# An antibody Fv against a Coriobacteriia radical SAM protein

Target, a radical SAM core domain-containing protein from Coriobacteriia (possibly a single domain of it): MVVRVRYVCYPVTTLGPGERLGIWVSGCSRSCPGCMSPELRESVATDEVPVDELLGAVRSRRDRYDGVTISGGEPFDQASELAELVRGLRELTDHVLVYTGYRREELEADASRAAALEGVDVLIDGPYERGLDDGRGIRGSANQRVWRLSANAGDFDYEGAERATQSFVFDDVVFMAGLT

Starting Fv: VH: QVQLVQSGGEVKKPGASVKVSCKASGYTFDDTPISWVRQAPGQGLEWMGWIFYNSDYKNYEQKFQGRVTMTTDTSTGTAYMELRSLTSDDTAVYYCARDRDSKYQIILVLFLHVWGQGTTVTVSS VL: DIQLTQSPDSLAVSLGERATINCKSSQSLYLSIVKENALAWYQQKPGQPPKLLIYWGDIRHSGVPDRFSGSGSGTDFTLTISSLQAEDVAVYYCQQERFGTITFGGGTKVDIK

Folding the sequences together gives this model.
Amino acid sequence: MVVRVRYVCYPVTTLGPGERLGIWVSGCSRSCPGCMSPELRESVATDEVPVDELLGAVRSRRDRYDGVTISGGEPFDQASELAELVRGLRELTDHVLVYTGYRREELEADASRAAALEGVDVLIDGPYERGLDDGRGIRGSANQRVWRLSANAGDFDYEGAERATQSFVFDDVVFMAGLT
Amino acid sequence: QVQLVQSGGEVKKPGASVKVSCKASGYTFDDTPISWVRQAPGQGLEWMGWIFYNSDYKNYEQKFQGRVTMTTDTSTGTAYMELRSLTSDDTAVYYCARDRDSKYQIILVLFLHVWGQGTTVTVSS
Amino acid sequence: DIQLTQSPDSLAVSLGERATINCKSSQSLYLSIVKENALAWYQQKPGQPPKLLIYWGDIRHSGVPDRFSGSGSGTDFTLTISSLQAEDVAVYYCQQERFGTITFGGGTKVDIK
Repeated sequence: MVVRVRYVCYPVTTLGPGERLGIWVSGCSRSCPGCMSPELRESVATDEVPVDELLGAVRSRRDRYDGVTISGGEPFDQASELAELVRGLRELTDHVLVYTGYRREELEADASRAAALEGVDVLIDGPYERGLDDGRGIRGSANQRVWRLSANAGDFDYEGAERATQSFVFDDVVFMAGLT
Repeated sequence: QVQLVQSGGEVKKPGASVKVSCKASGYTFDDTPISWVRQAPGQGLEWMGWIFYNSDYKNYEQKFQGRVTMTTDTSTGTAYMELRSLTSDDTAVYYCARDRDSKYQIILVLFLHVWGQGTTVTVSS
Repeated sequence: DIQLTQSPDSLAVSLGERATINCKSSQSLYLSIVKENALAWYQQKPGQPPKLLIYWGDIRHSGVPDRFSGSGSGTDFTLTISSLQAEDVAVYYCQQERFGTITFGGGTKVDIK
């Protein structure tokens, strides 16, 4: 099974509690005005990664991660691949956080997307809306909702945490993770 | 500048054990494991395993599973490799080696940038 | 279970001439996630530890002379010394690492002749 992934970063400290593995998928069927990551809307062939290759690579570096954050384009536009990826990542962490432009209700109405939610501990749902960006917490805008889907979500202040950004360097590309 | 300094050479009898140390200087072990590689006289390089600093996370080459134990001491920045039930076939130079530190990127492939000076272990009656 | 086969086992090259060392992998070393080949080359002189020359298949390590170059992709890789110098007499090893297991090639001895 092949998932489309643009970036994998560690340690990510700006998108959830602890030192996290960050995964940014590519491809998004949405056309949100003011998209925070417009470069990730379209996939290219070189984004294609076998899920078992990705899992093998991250497993070979650490046996445990404080958490995993999955963002990018739209993770749930690759629901079957996302489900397989999350299932494997749960062997490495108890805390899986996923950003989506869909509403939770939309995900639960589709069988494959609903199945992909089963391993997710925190879901941040809803489209990013620049006019509603209040500069607080790790949701992008105030219309987005934080769903604590399991006890593993813990007491982290997803809505009020102080924002920060990180830079990751890939050859001649600088990738910025986090929120301003 | 990172340096790996190993313990001195040893002579052992068959059936004994040997424990080789590898101390890092220049900075701490963080997200990069230490690998152990040996080389018998006139032979090529043979990877034995790696261990992550300050954890139980380790990977041994199958040939050594059951005979090797790798450990670390975080307070001194020292890694150890113990090989048990020695035979004359274990006569070799034993190296520790590591990749560079990368605090802000996941290291997906291990390349051995820094090598210790080697420890000669001789197993003879 | 990746095996690396180096050829030739030994090579004699006149000073100033080209030396070519091959490394063949039993499986592809191309990693899709980084879009790079997981292969390195090492030089070892007598009585010394190995020294990294090339990593990611074709990137020279800092301080390595321009006459050393790596090429190839997937399963077939080459180390080239464009103009052999006296100090290049050594054994050369390729190395792979995918998913936490390191394998070395058997080595290629390079001599002047």

All structures and binding effects here are inferred by computation, not observed in experiments. Numbering runs sequentially along each chain and follows no antibody scheme.

## The site

The site centers on a helical stretch of the target, from Glu53 to Arg64. Its small residues, Gly56, Ala57 and Ser60, leave room for close approach, while its far end is crowded with charges. Nearby strands contribute hydrophobic Val8, Leu21, Val49 and Pro50.

The starting light chain covers the Glu53 end, and the heavy chain covers the arginine-rich end. Between them, target Arg61 forms a salt bridge with light-chain Glu97 and hydrogen bonds with the CDR-H3 backbone. Each variant is compared with the parent, the best design up to that point.

## Heavy-chain loops around target Arg61

In a word, the prediction for heavy-chain Phe52→Asn and Tyr57→Ala with light-chain Glu36→Ala is worse, by a wide margin. In the parent, CDR-H2 Phe52 rests on target Arg61, while Tyr57 lies against Arg62 and Asp63 and hydrogen bonds to the Arg59 backbone. The variant cannot be placed reliably. Losing both rings may outweigh any relief from removing Glu36, which sits near like-charged target Asp171.

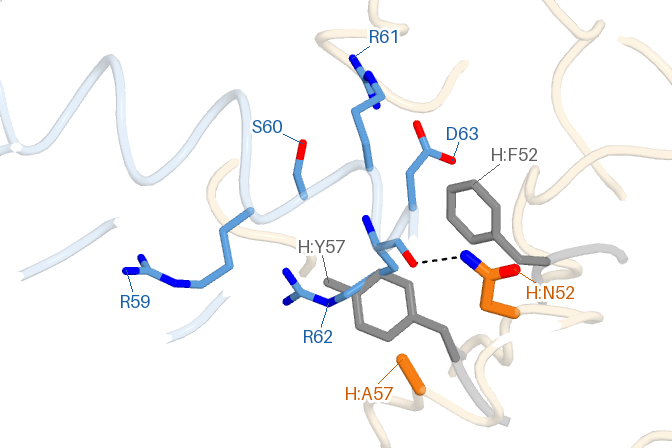
Heavy-chain Tyr57→Ala and Phe52→Asn beside target Arg59 to Asp63, with old side chains gray, new ones orange and target residues blue. Each close-up shows one of several predicted models, with close polar atoms joined by dashes; the discussion ignores those that don't recur across predictions.

The variant with heavy-chain Ile106→Leu and Val109→Gly plus light-chain Glu36→Val is predicted to bind far more weakly than the parent. Ile106, in CDR-H3, nestles among target Tyr10, Val58, Arg61 and Tyr65, whereas Val109 only grazes Arg61. No dependable pose emerges. Altered branching or a glycine-loosened loop could be responsible, but the mutations cannot be separated.

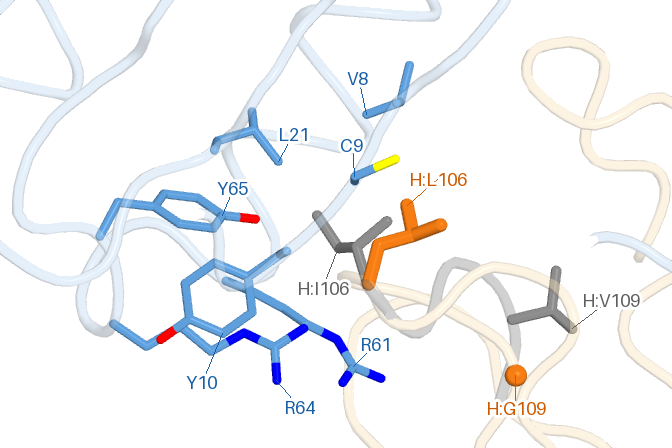
Heavy-chain Ile106→Leu and Val109→Gly near target Val8, Tyr10, Leu21, Arg61 and Tyr65.

Placing heavy-chain Trp50→Asp and Tyr57→Phe in the parent shifts predicted binding unfavorably. Trp50 only brushes target Ser60, but aspartate substitutes a small charge for a broad ring. Phe57 lacks the hydroxyl that presumably bonds to the target Arg59 backbone. The pose becomes uncertain, and either loss could matter.

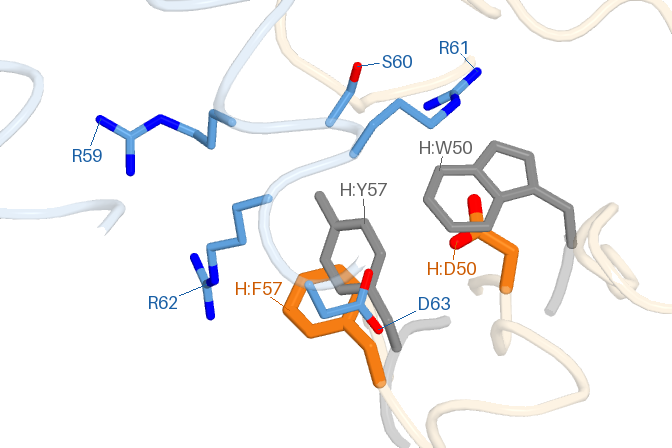
Heavy-chain Tyr57→Phe and Trp50→Asp beside target Arg59 to Asp63.

## Light-chain loops along the helix

For heavy-chain Tyr104→Leu with light-chain Ser32→Lys, the computed verdict is much worse. Tyr104 has only marginal contact with target Tyr10 and Phe168. Ser32, in CDR-L1, touches target Val49 and hydrogen bonds through its backbone to Glu53. Lysine might seem a natural partner for that glutamate, yet the variant finds no reliable pose, and the cause could lie in either chain.

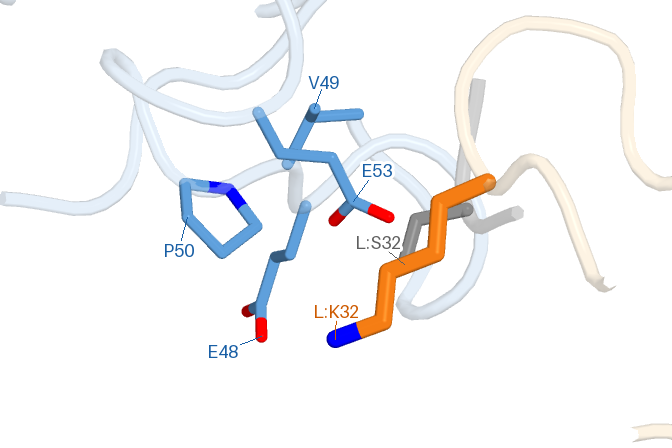
Light-chain Ser32→Lys near target Glu48, Val49, Pro50 and Glu53.

The light-chain Phe99→Leu variant is a weaker predicted binder than the parent. This CDR-L3 ring lies across target Glu53, Gly56 and Ala57, a shallow face of the helix. Leucine is also hydrophobic but smaller, and may cover that face less well in this particular parent. Its own contacts are unknown because the pose is unresolved.

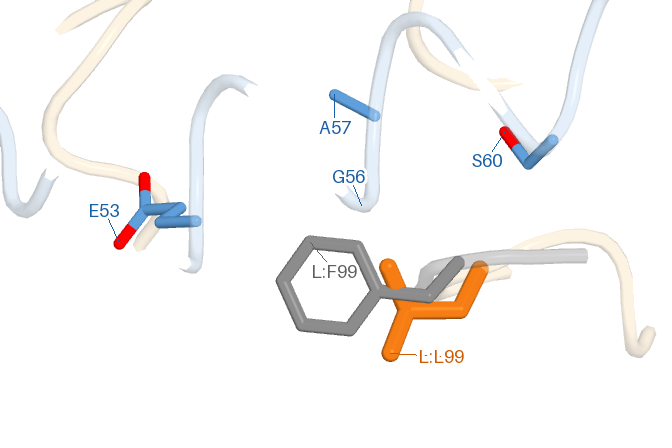
Light-chain Phe99→Leu over target Glu53, Gly56, Ala57 and Ser60.

Light-chain Tyr30→Gln, Phe99→Arg and Gly100→Thr together move predicted binding sharply in the unfavorable direction. Tyr30 and Gly100 only skim target Glu53 and Ser60, respectively. Arg99 puts a charge where a ring covered target Gly56 and Ala57, and Thr100 adds bulk beside the helix. Either could explain why no trustworthy pose results.

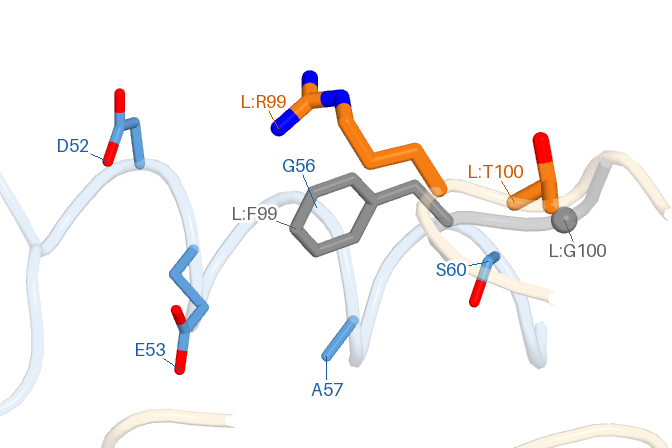
Light-chain Phe99→Arg and Gly100→Thr, with the variant laid onto the parent's pose, near target Asp52, Glu53, Gly56, Ala57 and Ser60.

Summed up briefly, light-chain Gly100→Asp is predicted to be far worse. This mutation alone leaves the Fv without a settled pose, although the glycine hardly contacts target Ser60. There may be no room for a side chain, or CDR-L3 may need a backbone conformation that glycine adopts most easily.

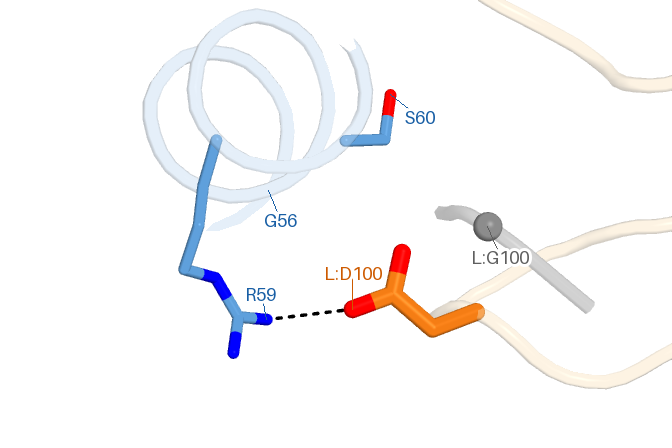
Light-chain Gly100→Asp near target Gly56, Arg59 and Ser60.

The variant pairing heavy-chain Phe52→Gly with light-chain Gly100→Arg is a much weaker binder than the parent in the model. It removes the ring from target Arg61 and introduces a long, positive side chain near Ser60 and Arg59. Its placement is uncertain. Neutral, negative and positive replacements of Gly100 have all accompanied large losses, suggesting a constraint of shape, though only aspartate is tested alone.

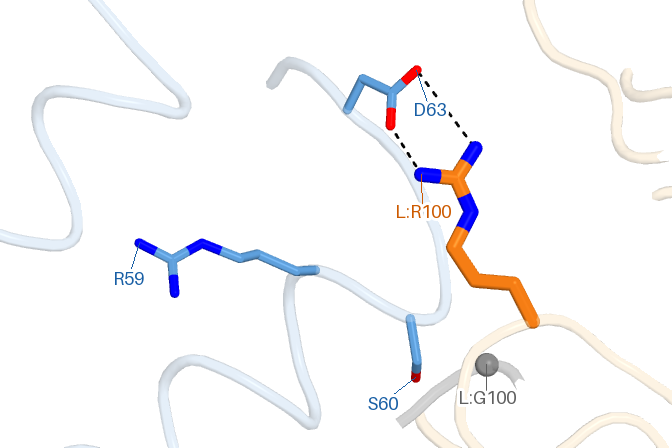
Light-chain Gly100→Arg near target Arg59, Ser60 and Asp63.

## CDR-L1 and the heavy-chain contacts across the site

Light-chain Ser32→Tyr, placed in the parent, shifts predicted binding strongly in the favorable direction. Tyrosine keeps the backbone hydrogen bond to target Glu53 and extends the packing from Val49 to Pro50 and Glu53. A ring lying across valine and proline buries nonpolar surface that serine cannot reach, which probably contributes to the gain.

The heavy chain adjusts too. Its Asp31 trades target Arg62 for Arg64 as a salt-bridge partner, Phe52 reaches Arg64, Tyr57 leaves Arg62 and bonds to the Ser60 backbone, and Ile106 leaves Tyr10. This variant becomes the parent.

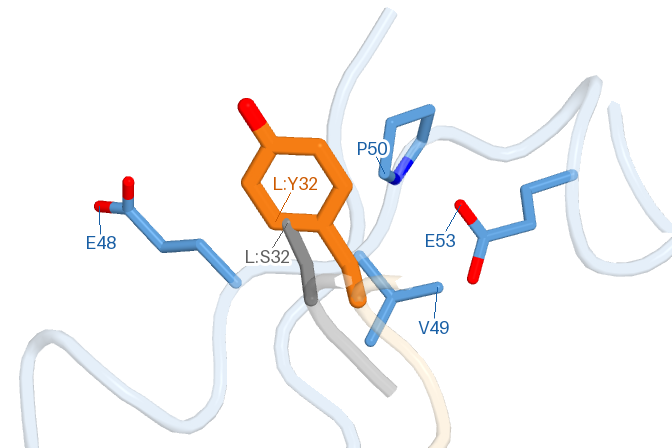
Light-chain Ser32→Tyr beside target Glu48, Val49, Pro50 and Glu53.

The one-word prediction for heavy-chain Phe52→Ile with light-chain Leu31→Tyr is neutral. Tyr31 rests on target Glu53 as leucine does, while Ile52 gives up the ring's contacts with target Arg61 and Arg64. Arg61 loses its salt bridge to light-chain Glu97 but gains one to heavy-chain Asp31, so the changes may offset each other. The parent stays.

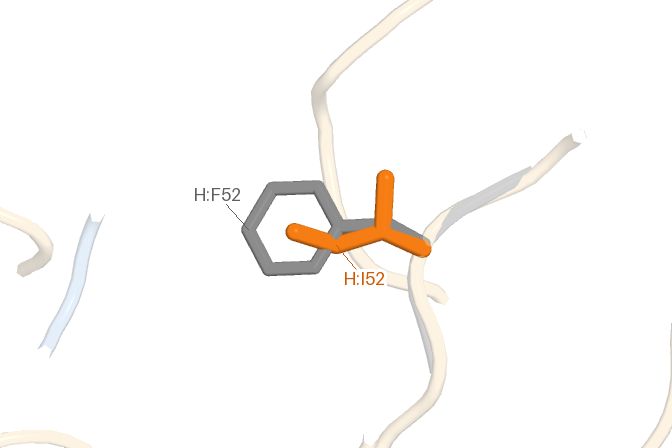
Heavy-chain Phe52→Ile, with the parent laid onto the variant's pose and no target residue close enough to draw.

The variant carrying heavy-chain Phe52→Gly and light-chain Tyr30→Leu is expected to bind far more weakly than the parent. Glycine removes the packing on target Arg61 and Arg64, Tyr30 has little contact with Glu53 to lose, and no convincing pose remains. Since Ile52 is tolerated without steady target contact, bulk at that position may support the binder's own loops. The light-chain mutation could also contribute.

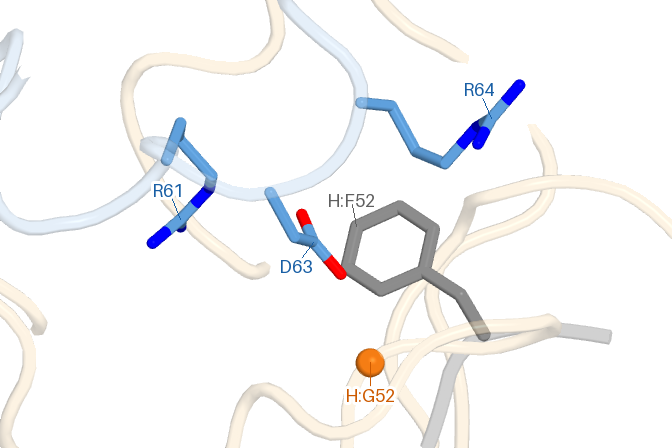
Heavy-chain Phe52→Gly near target Arg61, Asp63 and Arg64.

Heavy-chain Leu108→His leaves predicted binding about where it was. Leucine sits on target Ala57, whereas histidine lies against Arg61 and bonds through its backbone to Ser60. The pose shifts: CDR-H3 gains backbone hydrogen bonds to target Arg61 and Tyr65, while heavy-chain Phe52 loses both arginines. The exchange appears even, and the mutation is not kept.

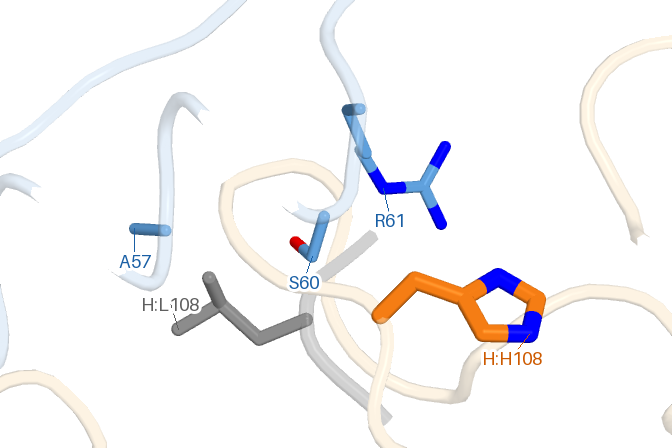
Heavy-chain Leu108→His beside target Ala57, Ser60 and Arg61.

## The arginine pair and the helix flank

In a word, heavy-chain Pro33→Tyr with Tyr104→Asn is predicted to be better. Neither old residue holds steady contact with the target. Tyr33, in CDR-H1, now lies against target Arg61, while Asn104 merely grazes Tyr10. Aromatic rings suit arginine's long stem and flat, charged tip, so Tyr33 is the likelier contributor. Heavy-chain Phe52 trades Arg61 for target Asp63, which also gains a hydrogen bond from heavy-chain Ser55. Both mutations carry forward.

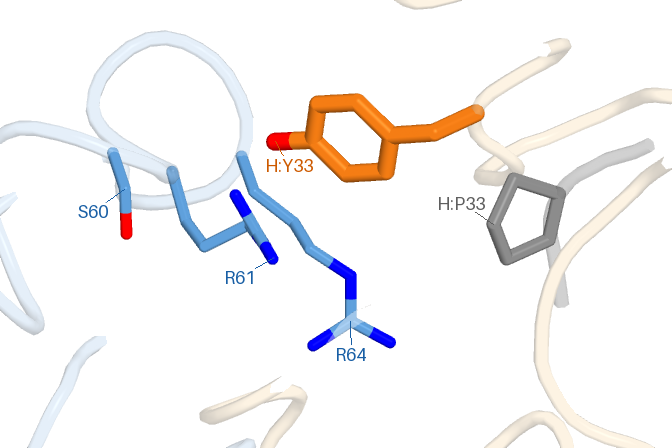
Heavy-chain Pro33→Tyr beside target Ser60, Arg61 and Arg64.

The light-chain Ile33→Leu variant is essentially no different from the parent in predicted binding. Both side chains reach target Val8 and Leu54, and both residues hydrogen bond through the backbone to Glu53. Leucine exchanges packing on Glu53 for Val49. This hydrophobic patch seems to accept either branching pattern, and Ile33 stays.

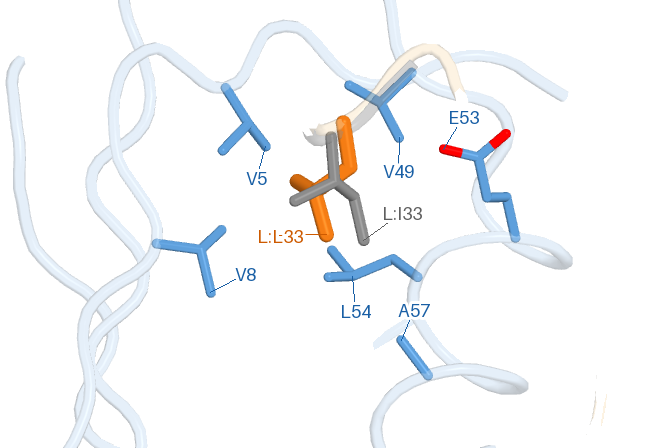
Light-chain Ile33→Leu among target Val5, Val8, Val49, Glu53, Leu54 and Ala57.

Introducing heavy-chain Tyr33→Thr moves predicted binding unfavorably. The short threonine scarcely reaches target Arg61, which tyrosine packs against. This single mutation supports the idea that the ring matters, since a hydroxyl on a smaller side chain does not replace it. Tyr33 stays.

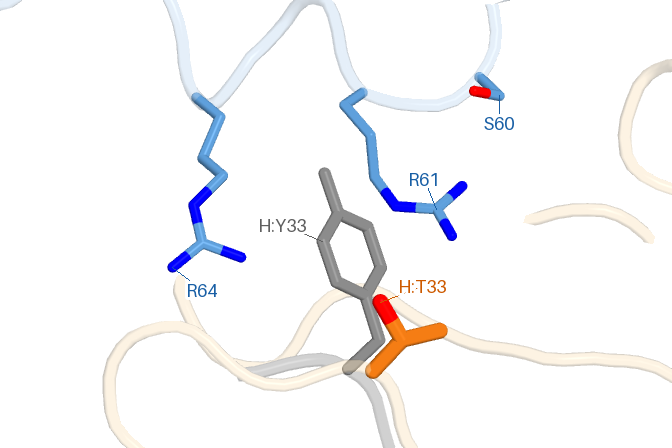
Heavy-chain Tyr33→Thr near target Ser60, Arg61 and Arg64.

For heavy-chain Phe52→Tyr and Lys103→Pro with light-chain Phe99→Leu, the computed verdict is better. Tyr52 keeps the packing on target Asp63 and Arg64. Neither residue at 103 engages the target steadily, though proline may stiffen CDR-H3. In this parent Phe99 no longer makes steady contact, whereas Leu99 settles onto target Glu53, Gly56 and Ala57, and neighboring light-chain Arg98 regains its salt bridge to Glu53.

Phe99→Leu alone is unfavorable in the starting design, so its effect may depend on its surroundings, or the other mutations may outweigh it. All three enter the parent without individual credit.

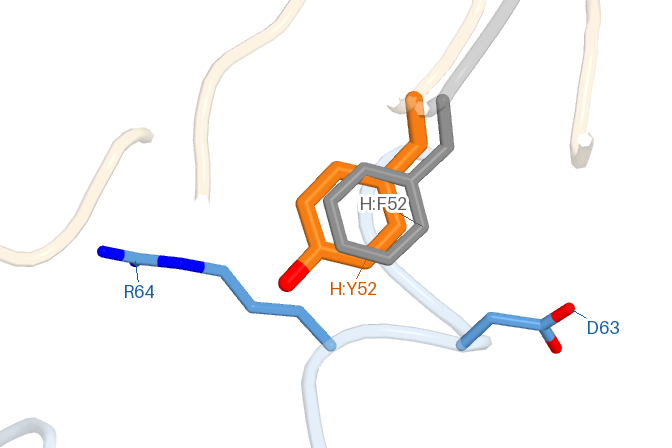
Heavy-chain Phe52→Tyr beside target Asp63 and Arg64.

The light-chain Tyr32→Trp variant is predicted to be a far weaker binder than the parent. Tryptophan keeps the packing on target Val49, Pro50 and Glu53 and the backbone hydrogen bond, so local contacts do not explain the drop. Elsewhere, heavy-chain Trp50 loses target Ser60 and light-chain Leu99 loses Gly56. The larger ring may nudge the Fv off the helix. Tyr32 stays.

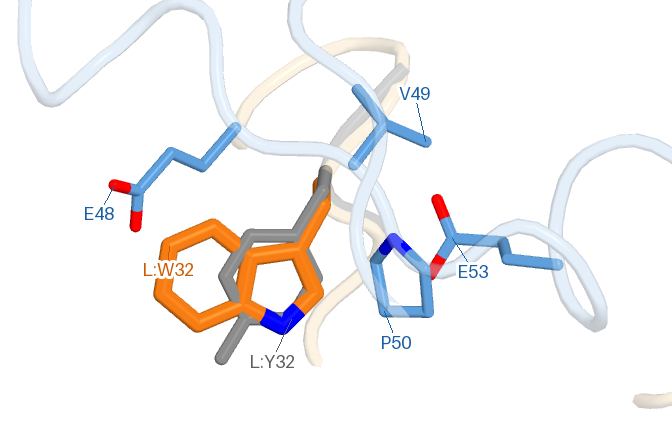
Light-chain Tyr32→Trp beside target Glu48, Val49, Pro50 and Glu53.

## The assembled interface

The best design carries heavy-chain Pro33→Tyr, Phe52→Tyr, Lys103→Pro and Tyr104→Asn, with light-chain Ser32→Tyr and Phe99→Leu. It is predicted to bind far better than the starting Fv, with a confidently modelled interface.

Final Fv: VH: QVQLVQSGGEVKKPGASVKVSCKASGYTFDDTYISWVRQAPGQGLEWMGWIYYNSDYKNYEQKFQGRVTMTTDTSTGTAYMELRSLTSDDTAVYYCARDRDSPNQIILVLFLHVWGQGTTVTVSS VL: DIQLTQSPDSLAVSLGERATINCKSSQSLYLYIVKENALAWYQQKPGQPPKLLIYWGDIRHSGVPDRFSGSGSGTDFTLTISSLQAEDVAVYYCQQERLGTITFGGGTKVDIK

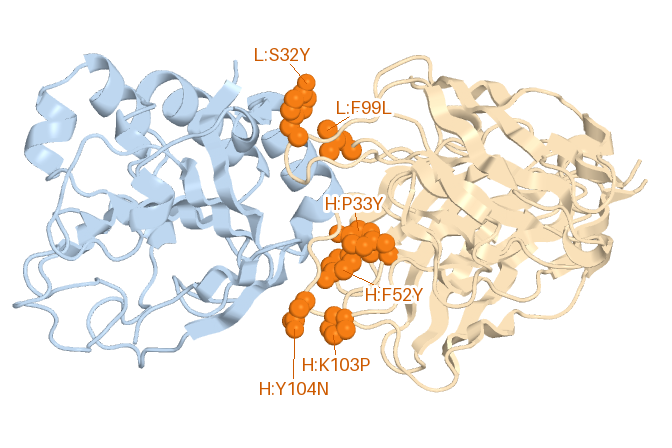
The whole final complex, with the target pale blue, the binder pale orange and side chains that differ from the start as orange spheres.

## What the target wants

The predictions favor a binder that holds both ends of the helical stretch. At the Glu53 end, the clearest preference is tyrosine at light-chain 32, covering target Val49 and Pro50 much more successfully than serine or tryptophan. Light-chain 33 takes isoleucine or leucine against target Val8 and Leu54. Target Glu53 receives backbone hydrogen bonds from both positions and a salt bridge from light-chain Arg98. Light-chain 99 suits a hydrophobic residue over target Gly56 and Ala57, with the choice apparently depending on context.

At the other end, the predictions favor aromatic rings against the charged residues: heavy-chain Tyr33 on target Arg61 and Arg64, Tyr52 on Asp63 and Arg64, and Tyr57 on Arg62 and Asp63. Acidic partners accompany them, light-chain Glu97 for Arg61 and heavy-chain Asp31 for Arg64. CDR-H3 bonds to both arginines through its backbone and sets Ile106 on target Val8 and Leu21.

The predictions argue against replacing light-chain Gly100, enlarging light-chain Tyr32 or shortening heavy-chain Tyr33. Glycine or asparagine at heavy-chain 52 and new positive charges at light-chain 32 or 99 also look risky, though these are seen only alongside other mutations.